Engineer: The target is ribosome maturation factor RimM from Atopobiaceae, possibly just one domain of it: MRERYRTIARVAKAHGRRGEVVTVSVHGLPSLVREGLEVAPLPPELTGPRWRTVVSCTSDDRGGQLVALSGVDDISQAELLVGKTLLARRSDLPEDLELHDPRSLIGREVVDERLGALGSIEEVMRGPANDVWVVRGAAGETLLPVIDDVVGEVGESGPVTVRVPAGLEPKGAKDAL

The starting design is a 63-residue minibinder: MEEEREEKKMKIAARIFERYLRKQGAKLLSVFRRKGYFVFLFKDKNGRYKLMRIPPEEVEKLQ

Predicted structure:
Amino acid sequence: MRERYRTIARVAKAHGRRGEVVTVSVHGLPSLVREGLEVAPLPPELTGPRWRTVVSCTSDDRGGQLVALSGVDDISQAELLVGKTLLARRSDLPEDLELHDPRSLIGREVVDERLGALGSIEEVMRGPANDVWVVRGAAGETLLPVIDDVVGEVGESGPVTVRVPAGLEPKGAKDAL
Amino acid sequence: MEEEREEKKMKIAARIFERYLRKQGAKLLSVFRRKGYFVFLFKDKNGRYKLMRIPPEEVEKLQ
Repeated sequence: MRERYRTIARVAKAHGRRGEVVTVSVHGLPSLVREGLEVAPLPPELTGPRWRTVVSCTSDDRGGQLVALSGVDDISQAELLVGKTLLARRSDLPEDLELHDPRSLIGREVVDERLGALGSIEEVMRGPANDVWVVRGAAGETLLPVIDDVVGEVGESGPVTVRVPAGLEPKGAKDAL
Repeated sequence: MEEEREEKKMKIAARIFERYLRKQGAKLLSVFRRKGYFVFLFKDKNGRYKLMRIPPEEVEKLQ
């Protein structure tokens, strides 16, 4: 595996007497911290285990995650983690992560088997139910939900093949209807 | 603070539009903000994907 580890979050602040932390995603990634995930703070902690397990994880109302880490049991310990980033093993992250990672997606060409070339991915947007790719090409903007019916496997490089659902075609301007 | 206010507006807009869609037998899938409007991705009663761009002030008229 070329990319064996990924930095997935930053510790923004300590929270609570039991030593939870608030984390935010980095590099435009979705929220990847989950219960049971092993993470390694960077820079490394001075003492204690290199890897800690996420004991609990809940989303907050501000787009962050409230995270309890194994062995981090009070606010003084949690404060030592503030400002660090969290590294995870790629193998512990979703297999389809590349479908949601702007760093791997922006600039890639998108091709539909029926419609041909749609252009390049300009943006990956987070939605409450699905991510959406913003693809811009000669026919204009195409907004594609990142779901199995639309997006298959995404290789390491080259064009991404999609199946644009009826109703989302770039030439189907609603004003023309 | 401004970001929290904007997110709250988007949540309200999503609830309004989701309620409107339920009357139509449709299901809201995603909502996100663009400059000057909300974009709603949904599945209509026939299972077809639809996308509508609606300014915030127009969303309130769907109640």

How does it sit?

Analyst: All the structures and binding outcomes here are computed, not measured. The binder lays a three-stranded sheet against the target's strands and loops. On its first strand, S30 hydrogen-bonds to the backbone of target N130, V31 rests on P128, and F32 covers M125, V132 and L143. Binder R34 lies on M125 and forms salt bridges with E123 and E141, close to the target's positive R136.

From the second strand, binder L41 touches P145 and L168. From the third, Y49 meets I147, P165 and L168, and L51 meets L143 and L168. In the binder's first helix, E4 pairs with target R62.

Engineer: That design is the current lead. How does E4->D bind by comparison?

Analyst: It is predicted to bind about as well. The shorter acid loses the salt bridge to target R62, while binder M52 and L62 pick up target L177. Either the bridge matters little or the new contacts compensate. We keep E4.

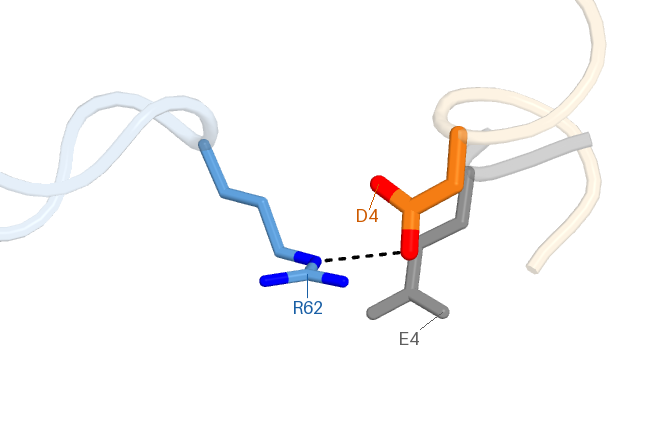
E4->D beside target R62, with the old side chain gray, the new one orange and target residues blue, as in all the close-ups. These views use one predicted model apiece and draw its polar contacts as dashes; the description keeps to bonds found in a majority of the models.

Engineer: Which way does E7->P/S30->F/R53->H move binding?

Analyst: Downward, in the prediction, with no reliable placement on the target. Binder E7 only grazes target D61 and R53 has no lasting partner, but S30 bonds to the N130 backbone. Phenylalanine cannot make that side-chain bond, and proline can disrupt a helix, so there is more than one suspect.

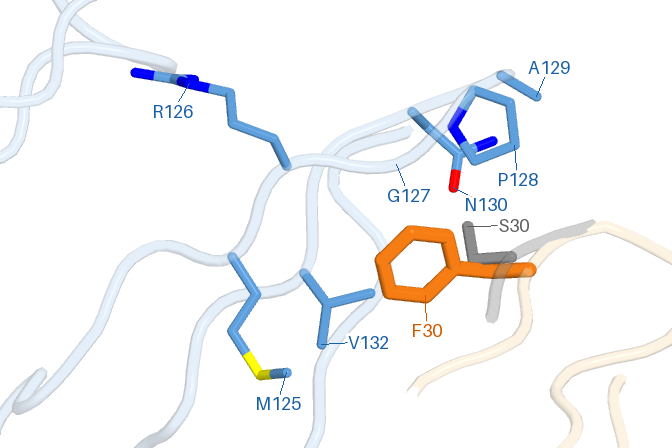
S30->F against the target stretch from M125 to N130, and V132.

Engineer: Is R34->F a gain, a loss or neutral?

Analyst: Neutral, as computed. The ring gives up the salt bridges to target E123 and E141 but lies against E123 and M125, and removes a positive charge near R136. The binder shifts: K35 pairs with E123 and F32 reaches N130 and D131, while S30 loses its hydrogen bond and L51 leaves L168. The exchanges seem to balance, and R34 stays.

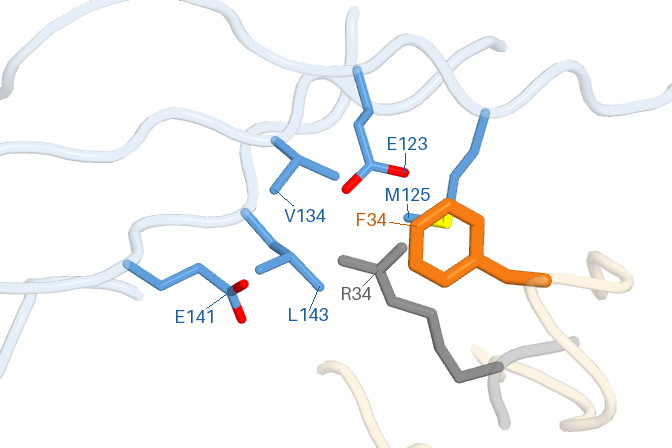
R34->F among target E123, M125, V134, E141 and L143.

Engineer: How does V31->A compare with the current lead?

Analyst: It is predicted to bind more tightly. Alanine still touches target P128, binder R34 gains V134, and K35 comes near the like charge of R136. A smaller side chain may let the first strand settle better against the target. V31->A joins the current lead.

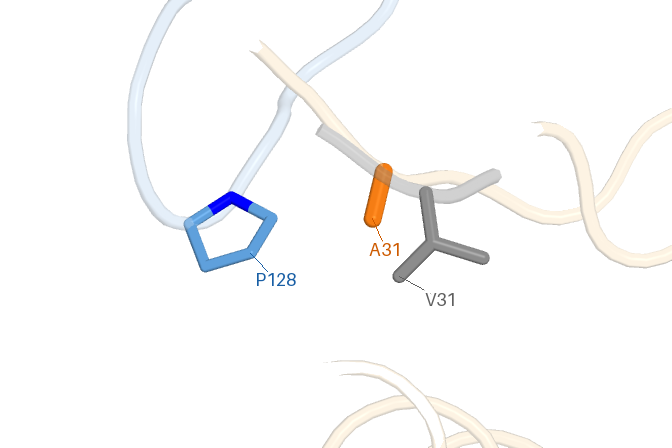
V31->A next to target P128.

Engineer: Does L41->N move binding in either direction?

Analyst: Predicted binding stays about level. Leucine rests on target P145 and L168, whereas polar asparagine only brushes those and L143. Binder M10 and A14 take over P128 from A31, S30 loses its bond to N130, and Y49 leaves I147. The new helix contacts may offset the losses. We keep L41.

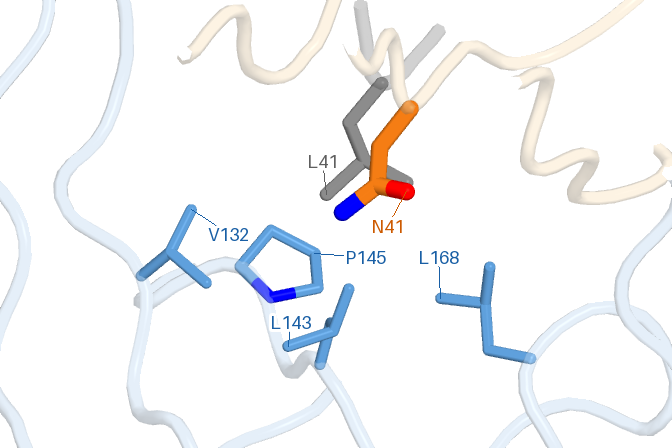
L41->N facing target V132, L143, P145 and L168.

Engineer: What label does L41->I/Y49->R/L51->M get?

Analyst: A large predicted loss, with no trustworthy pose. All three binder positions touch a nonpolar patch formed by target L143, P145, I147, P165 and L168. Putting charged arginine there in place of a ring is a plausible cause, but this round doesn't isolate it.

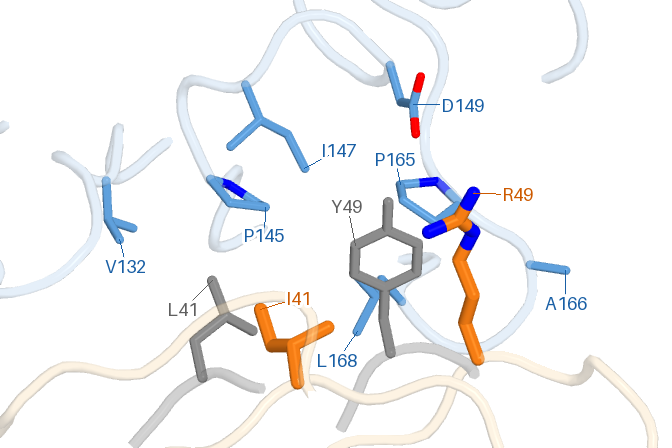
Y49->R and L41->I near target P145, I147, D149, P165 and L168.

Engineer: How well does A14->P bind?

Analyst: More tightly than the current lead, according to the prediction. Alanine in the binder's first helix just grazes target P128, proline has no persistent contact, and binder E4 comes away from R62. The contacts don't explain the gain, though proline might reshape the helix. A14->P is carried forward.

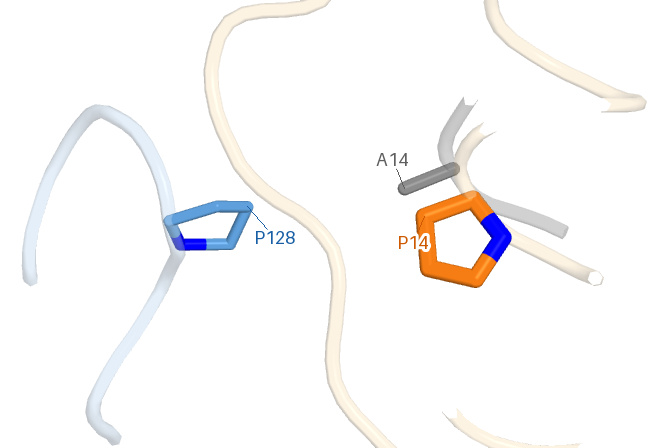
A14->P near target P128.

Engineer: Where does E7->Y/S30->P/K50->A take binding?

Analyst: Sharply downward in the model, and the pose is uncertain. In the current lead, binder E7 pairs with target R62, S30 bonds to the N130 backbone, and K50 skims L168. Tyrosine removes the charge, while proline removes both a hydroxyl and a backbone NH from the strand. Either could contribute.

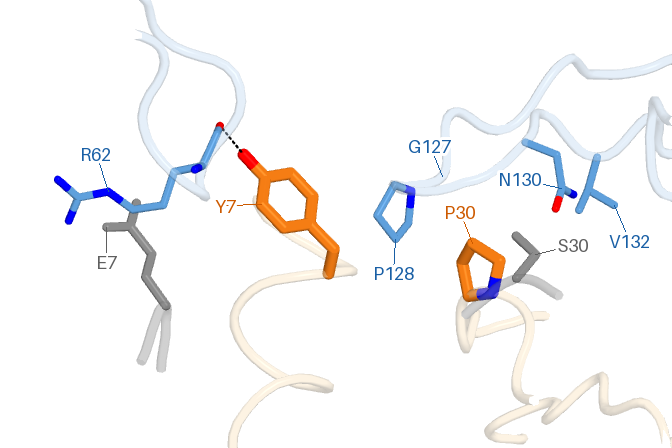
S30->P and E7->Y with target R62, G127, P128, N130 and V132.

Engineer: Gain, loss or neutral for E7->K/R34->K/Y49->W?

Analyst: A large computed loss. Binder K7 drops the bridge to target R62. K34 keeps E123 but loses E141, M125 and V134. W49 holds the nonpolar patch and adds P145, yet lacks the hydrogen bond that Y49 now makes to D149. Binder L29 also loses its backbone bonds to N130, and F32 leaves L143. The blame can't be pinned on one substitution.

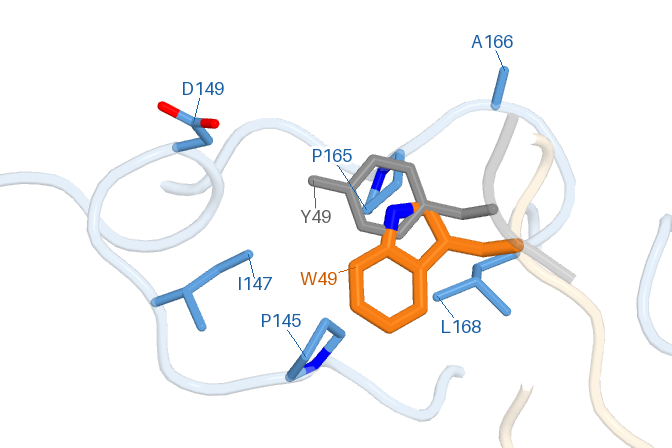
Y49->W over target P145, I147, D149, P165 and L168.

Engineer: How does K11->R measure up?

Analyst: It is expected to bind more weakly. Lysine in the binder's first helix lies against target D61, and arginine doesn't hold that contact despite having the same charge. Binder L29 loses a hydrogen bond to N130 and R34 comes off M125, so shape may matter here as well as charge.

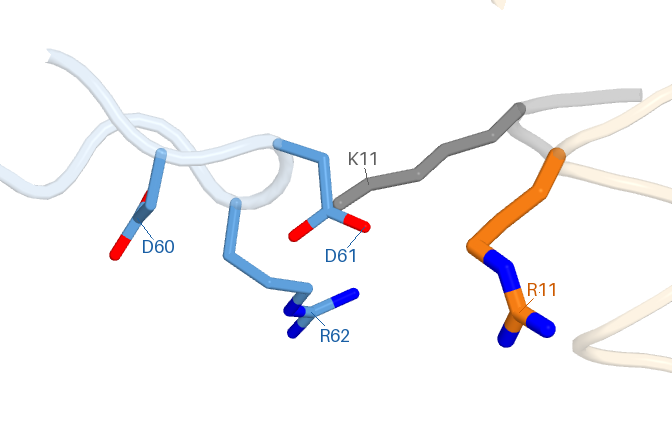
K11->R near target D60, D61 and R62.

Engineer: Does L41->I alone shift binding?

Analyst: Hardly at all, as modelled. Isoleucine keeps target P145 and L168 and adds V132, and binder K43 pairs with D149. In return, F32 leaves L143, R34 leaves M125, and R53 loses a salt bridge to E141. It looks like an even trade, and the current lead stands.

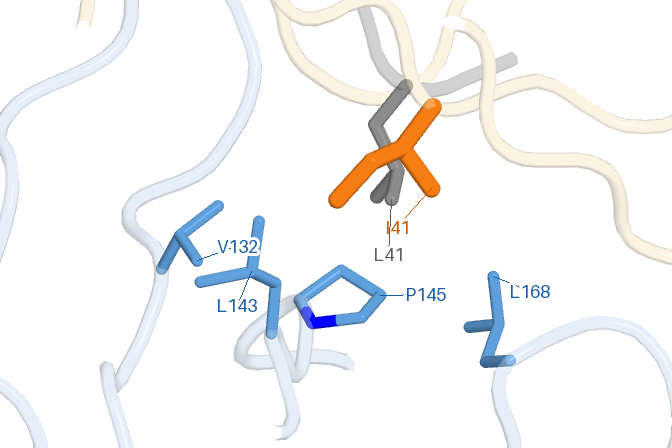
L41->I facing target V132, L143, P145 and L168.

Engineer: How would you label K11->N?

Analyst: A large predicted loss. Short, uncharged asparagine lets go of target D61, and again the binder loses an L29 bond to N130 and the R34 contact with M125. Lysine seems to help seat the binder, although these contacts don't show why asparagine fares worse than arginine.

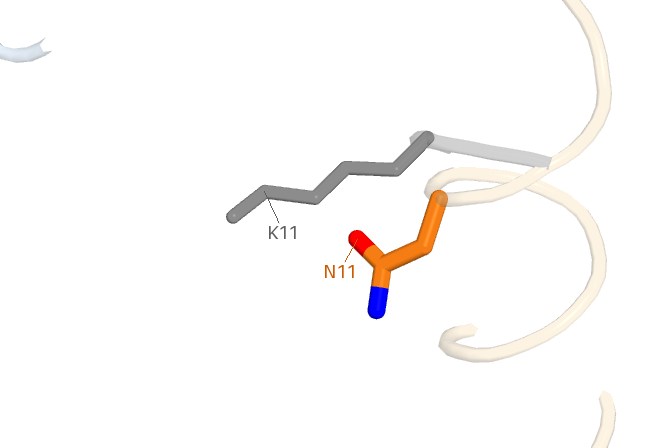
K11->N, with the old binder laid onto the new pose and no target residue close enough to draw.

Engineer: How does Y49->F bind relative to the current lead?

Analyst: More weakly, in the prediction. The ring still covers target I147, P165 and L168, but without the hydroxyl there is no hydrogen bond to D149. Binder L51 gains L168, while L29 loses its backbone bonds to N130 and R34 leaves M125. That suggests the hydroxyl helps position the whole sheet.

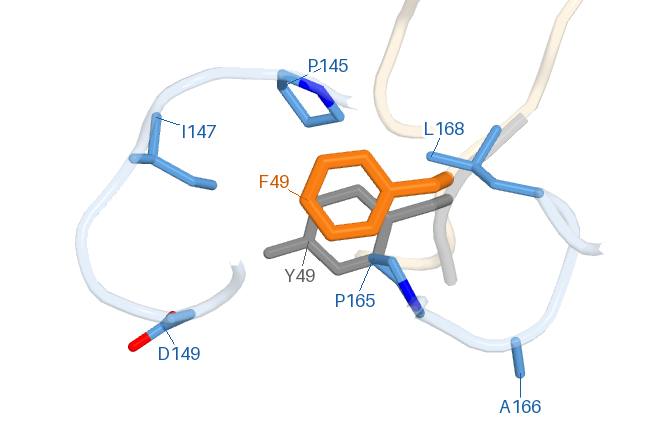
Y49->F beside target I147, D149, P165 and L168.

Engineer: In which direction does F32->L push binding?

Analyst: Steeply downward, as computed. Leucine keeps target M125 and L143 but misses V132, and the binder shifts. Its L28 finds P128, but L29 loses a bond to N130 and R34 loses M125 and V134. This site appears to need the breadth of the ring, beyond simply a greasy side chain.

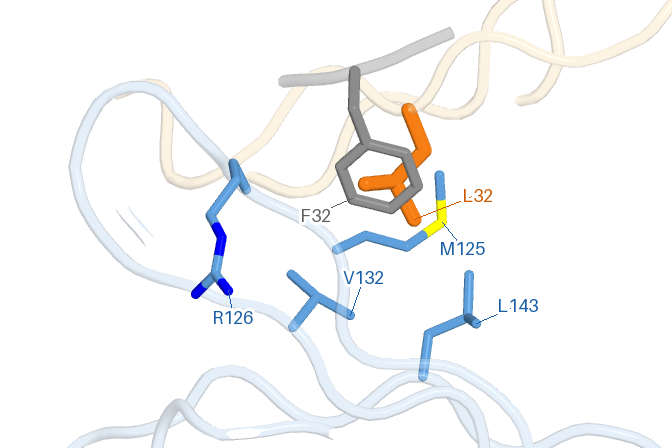
F32->L among target M125, R126, V132 and L143.

Engineer: Is R34->N a gain, a loss or neutral?

Analyst: A large predicted loss, with no dependable pose. Arginine bridges target E123 and E141 while lying across M125 and V134. Since phenylalanine is tolerated in the starting design, charge alone is an unlikely explanation. Asparagine probably offers neither the salt bridges nor enough bulk to replace them.

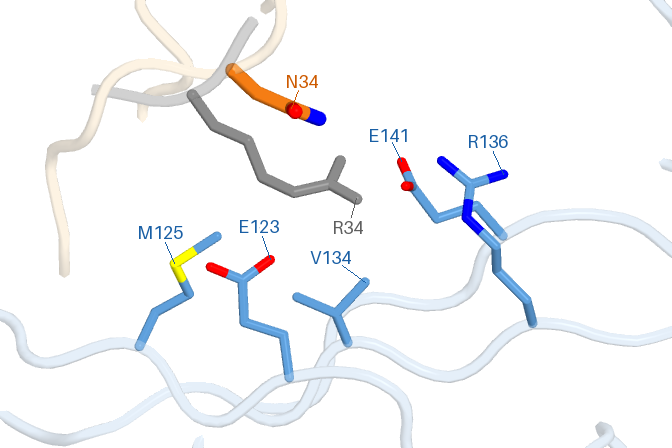
R34->N with target E123, M125, V134, R136 and E141.

Engineer: How does L29->I/L41->I/M52->R compare?

Analyst: It is predicted to bind far more tightly. Binder I29 keeps the backbone bonds to target N130 and adds side-chain contact with P145 and I147. I41 holds P145 and L168 as leucine does, and position 52 has no stable partner before or after. Binder P14 gains P128 and L51 gains L168, while F32 leaves L143.

Isoleucine suits strands, and its new contacts at 29 are a plausible reason. But L41->I is neutral alone and the other two are untested singly, so the credit stays with the set. All three enter the current lead.

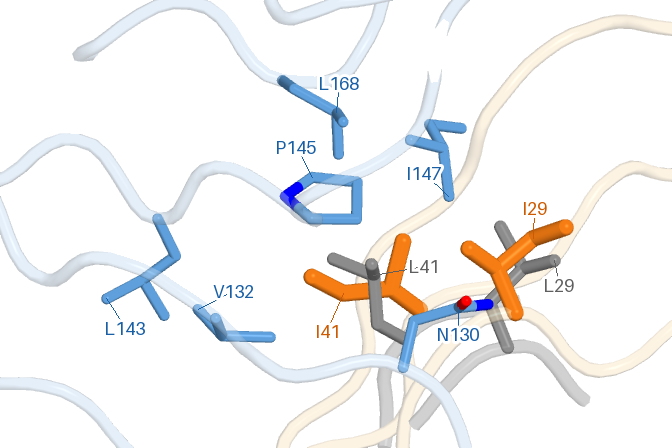
L29->I and L41->I against target N130, V132, L143, P145, I147 and L168.

Engineer: Which way does binding go with E7->R/S30->P/K35->A?

Analyst: Far downward, in the prediction, and no convincing pose emerges. Binder E7 now only skims target R62 and K35, in a loop, has no regular partner, whereas S30 bonds to the N130 backbone. Losing serine is the natural suspect, but every round that replaces it also changes E7.

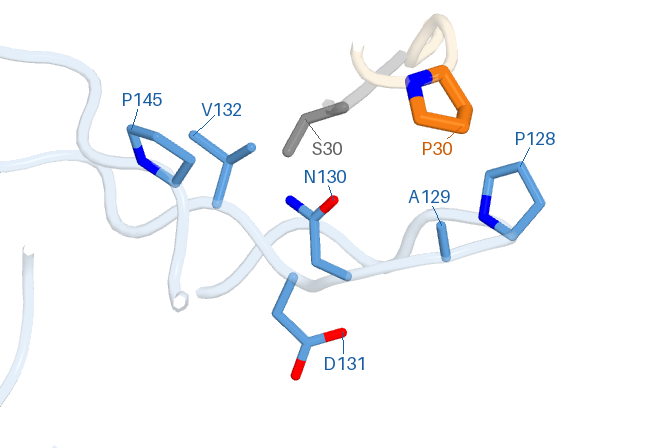
S30->P beside the target loop from P128 to D131, with V132 and P145.

Engineer: What is the label for Y49->E?

Analyst: A large modelled loss. Glutamate still touches target P165 and L168, but loses I147 and puts a negative charge beside D149, where tyrosine makes a hydrogen bond. Binder K43 pairs with D149 and F32 regains L143, yet P14 leaves P128 and I29 loses its backbone-to-backbone bond with N130. Repulsion and the missing ring probably both count.

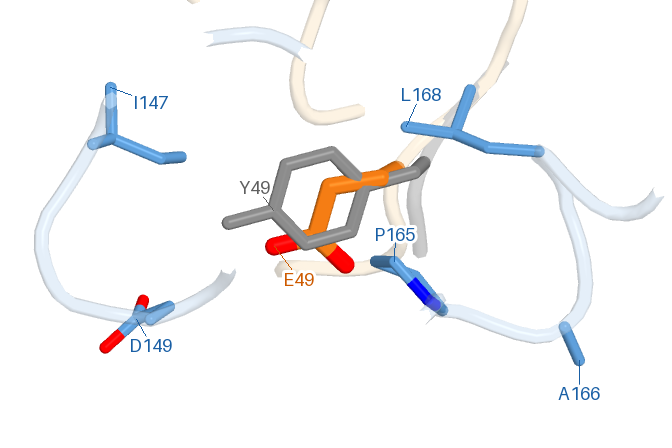
Y49->E near target I147, D149, P165 and L168.

Engineer: And how does E4->F bind?

Analyst: Much as the current lead does, by the prediction. Neither side chain keeps contact with the target, which fits the indifference to aspartate at this binder position. E4 stays.

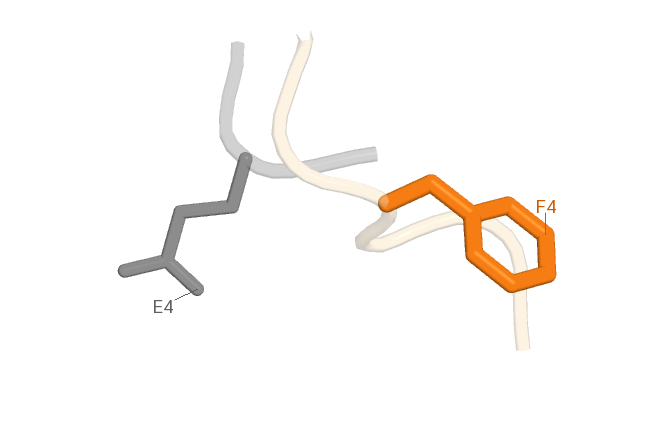
E4->F, with the old binder laid onto the new pose and no target residue near enough to show.

Engineer: Which design comes out best overall?

Analyst: The one carrying A14->P/L29->I/V31->A/L41->I/M52->R. It is predicted to bind far better than the start, with a confidently modelled interface. Its sequence is: MEEEREEKKMKIAPRIFERYLRKQGAKLISAFRRKGYFVFIFKDKNGRYKLRRIPPEEVEKLQ

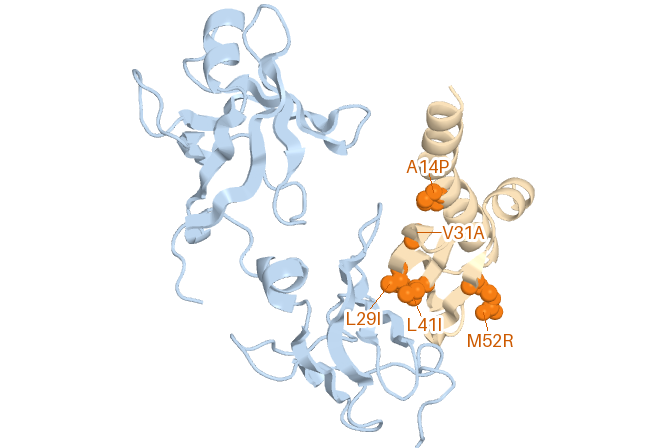
The whole final complex, with the target pale blue, the binder pale orange and the side chains that differ from the start as orange spheres.

Engineer: So what does this target want from a binder?

Analyst: The predictions favor a strand hydrogen-bonded to target N130 through the backbone of binder 29 and serine at 30, followed by a small residue at 31. They favor a broad ring at 32 over M125 and V132, and arginine at 34 between E123 and E141, though phenylalanine is tolerated there in the starting design. In the best design, binder R53 also pairs with E141.

The target's nonpolar patch, from L143 and P145 to L168, is covered by binder I29, I41, L51 and Y49. Position 41 is forgiving, but 49 prefers tyrosine, whose ring covers the patch while its hydroxyl reaches D149. In the helix, the predictions favor lysine at 11 and proline at 14, for less clear reasons, and position 4 seems free to vary.

They argue against an acid or a hydroxyl-free ring at 49, leucine at 32, a short polar residue at 34 and replacing K11. Proline or a bulky ring at 30 also looks risky, though that evidence comes only from combined substitutions.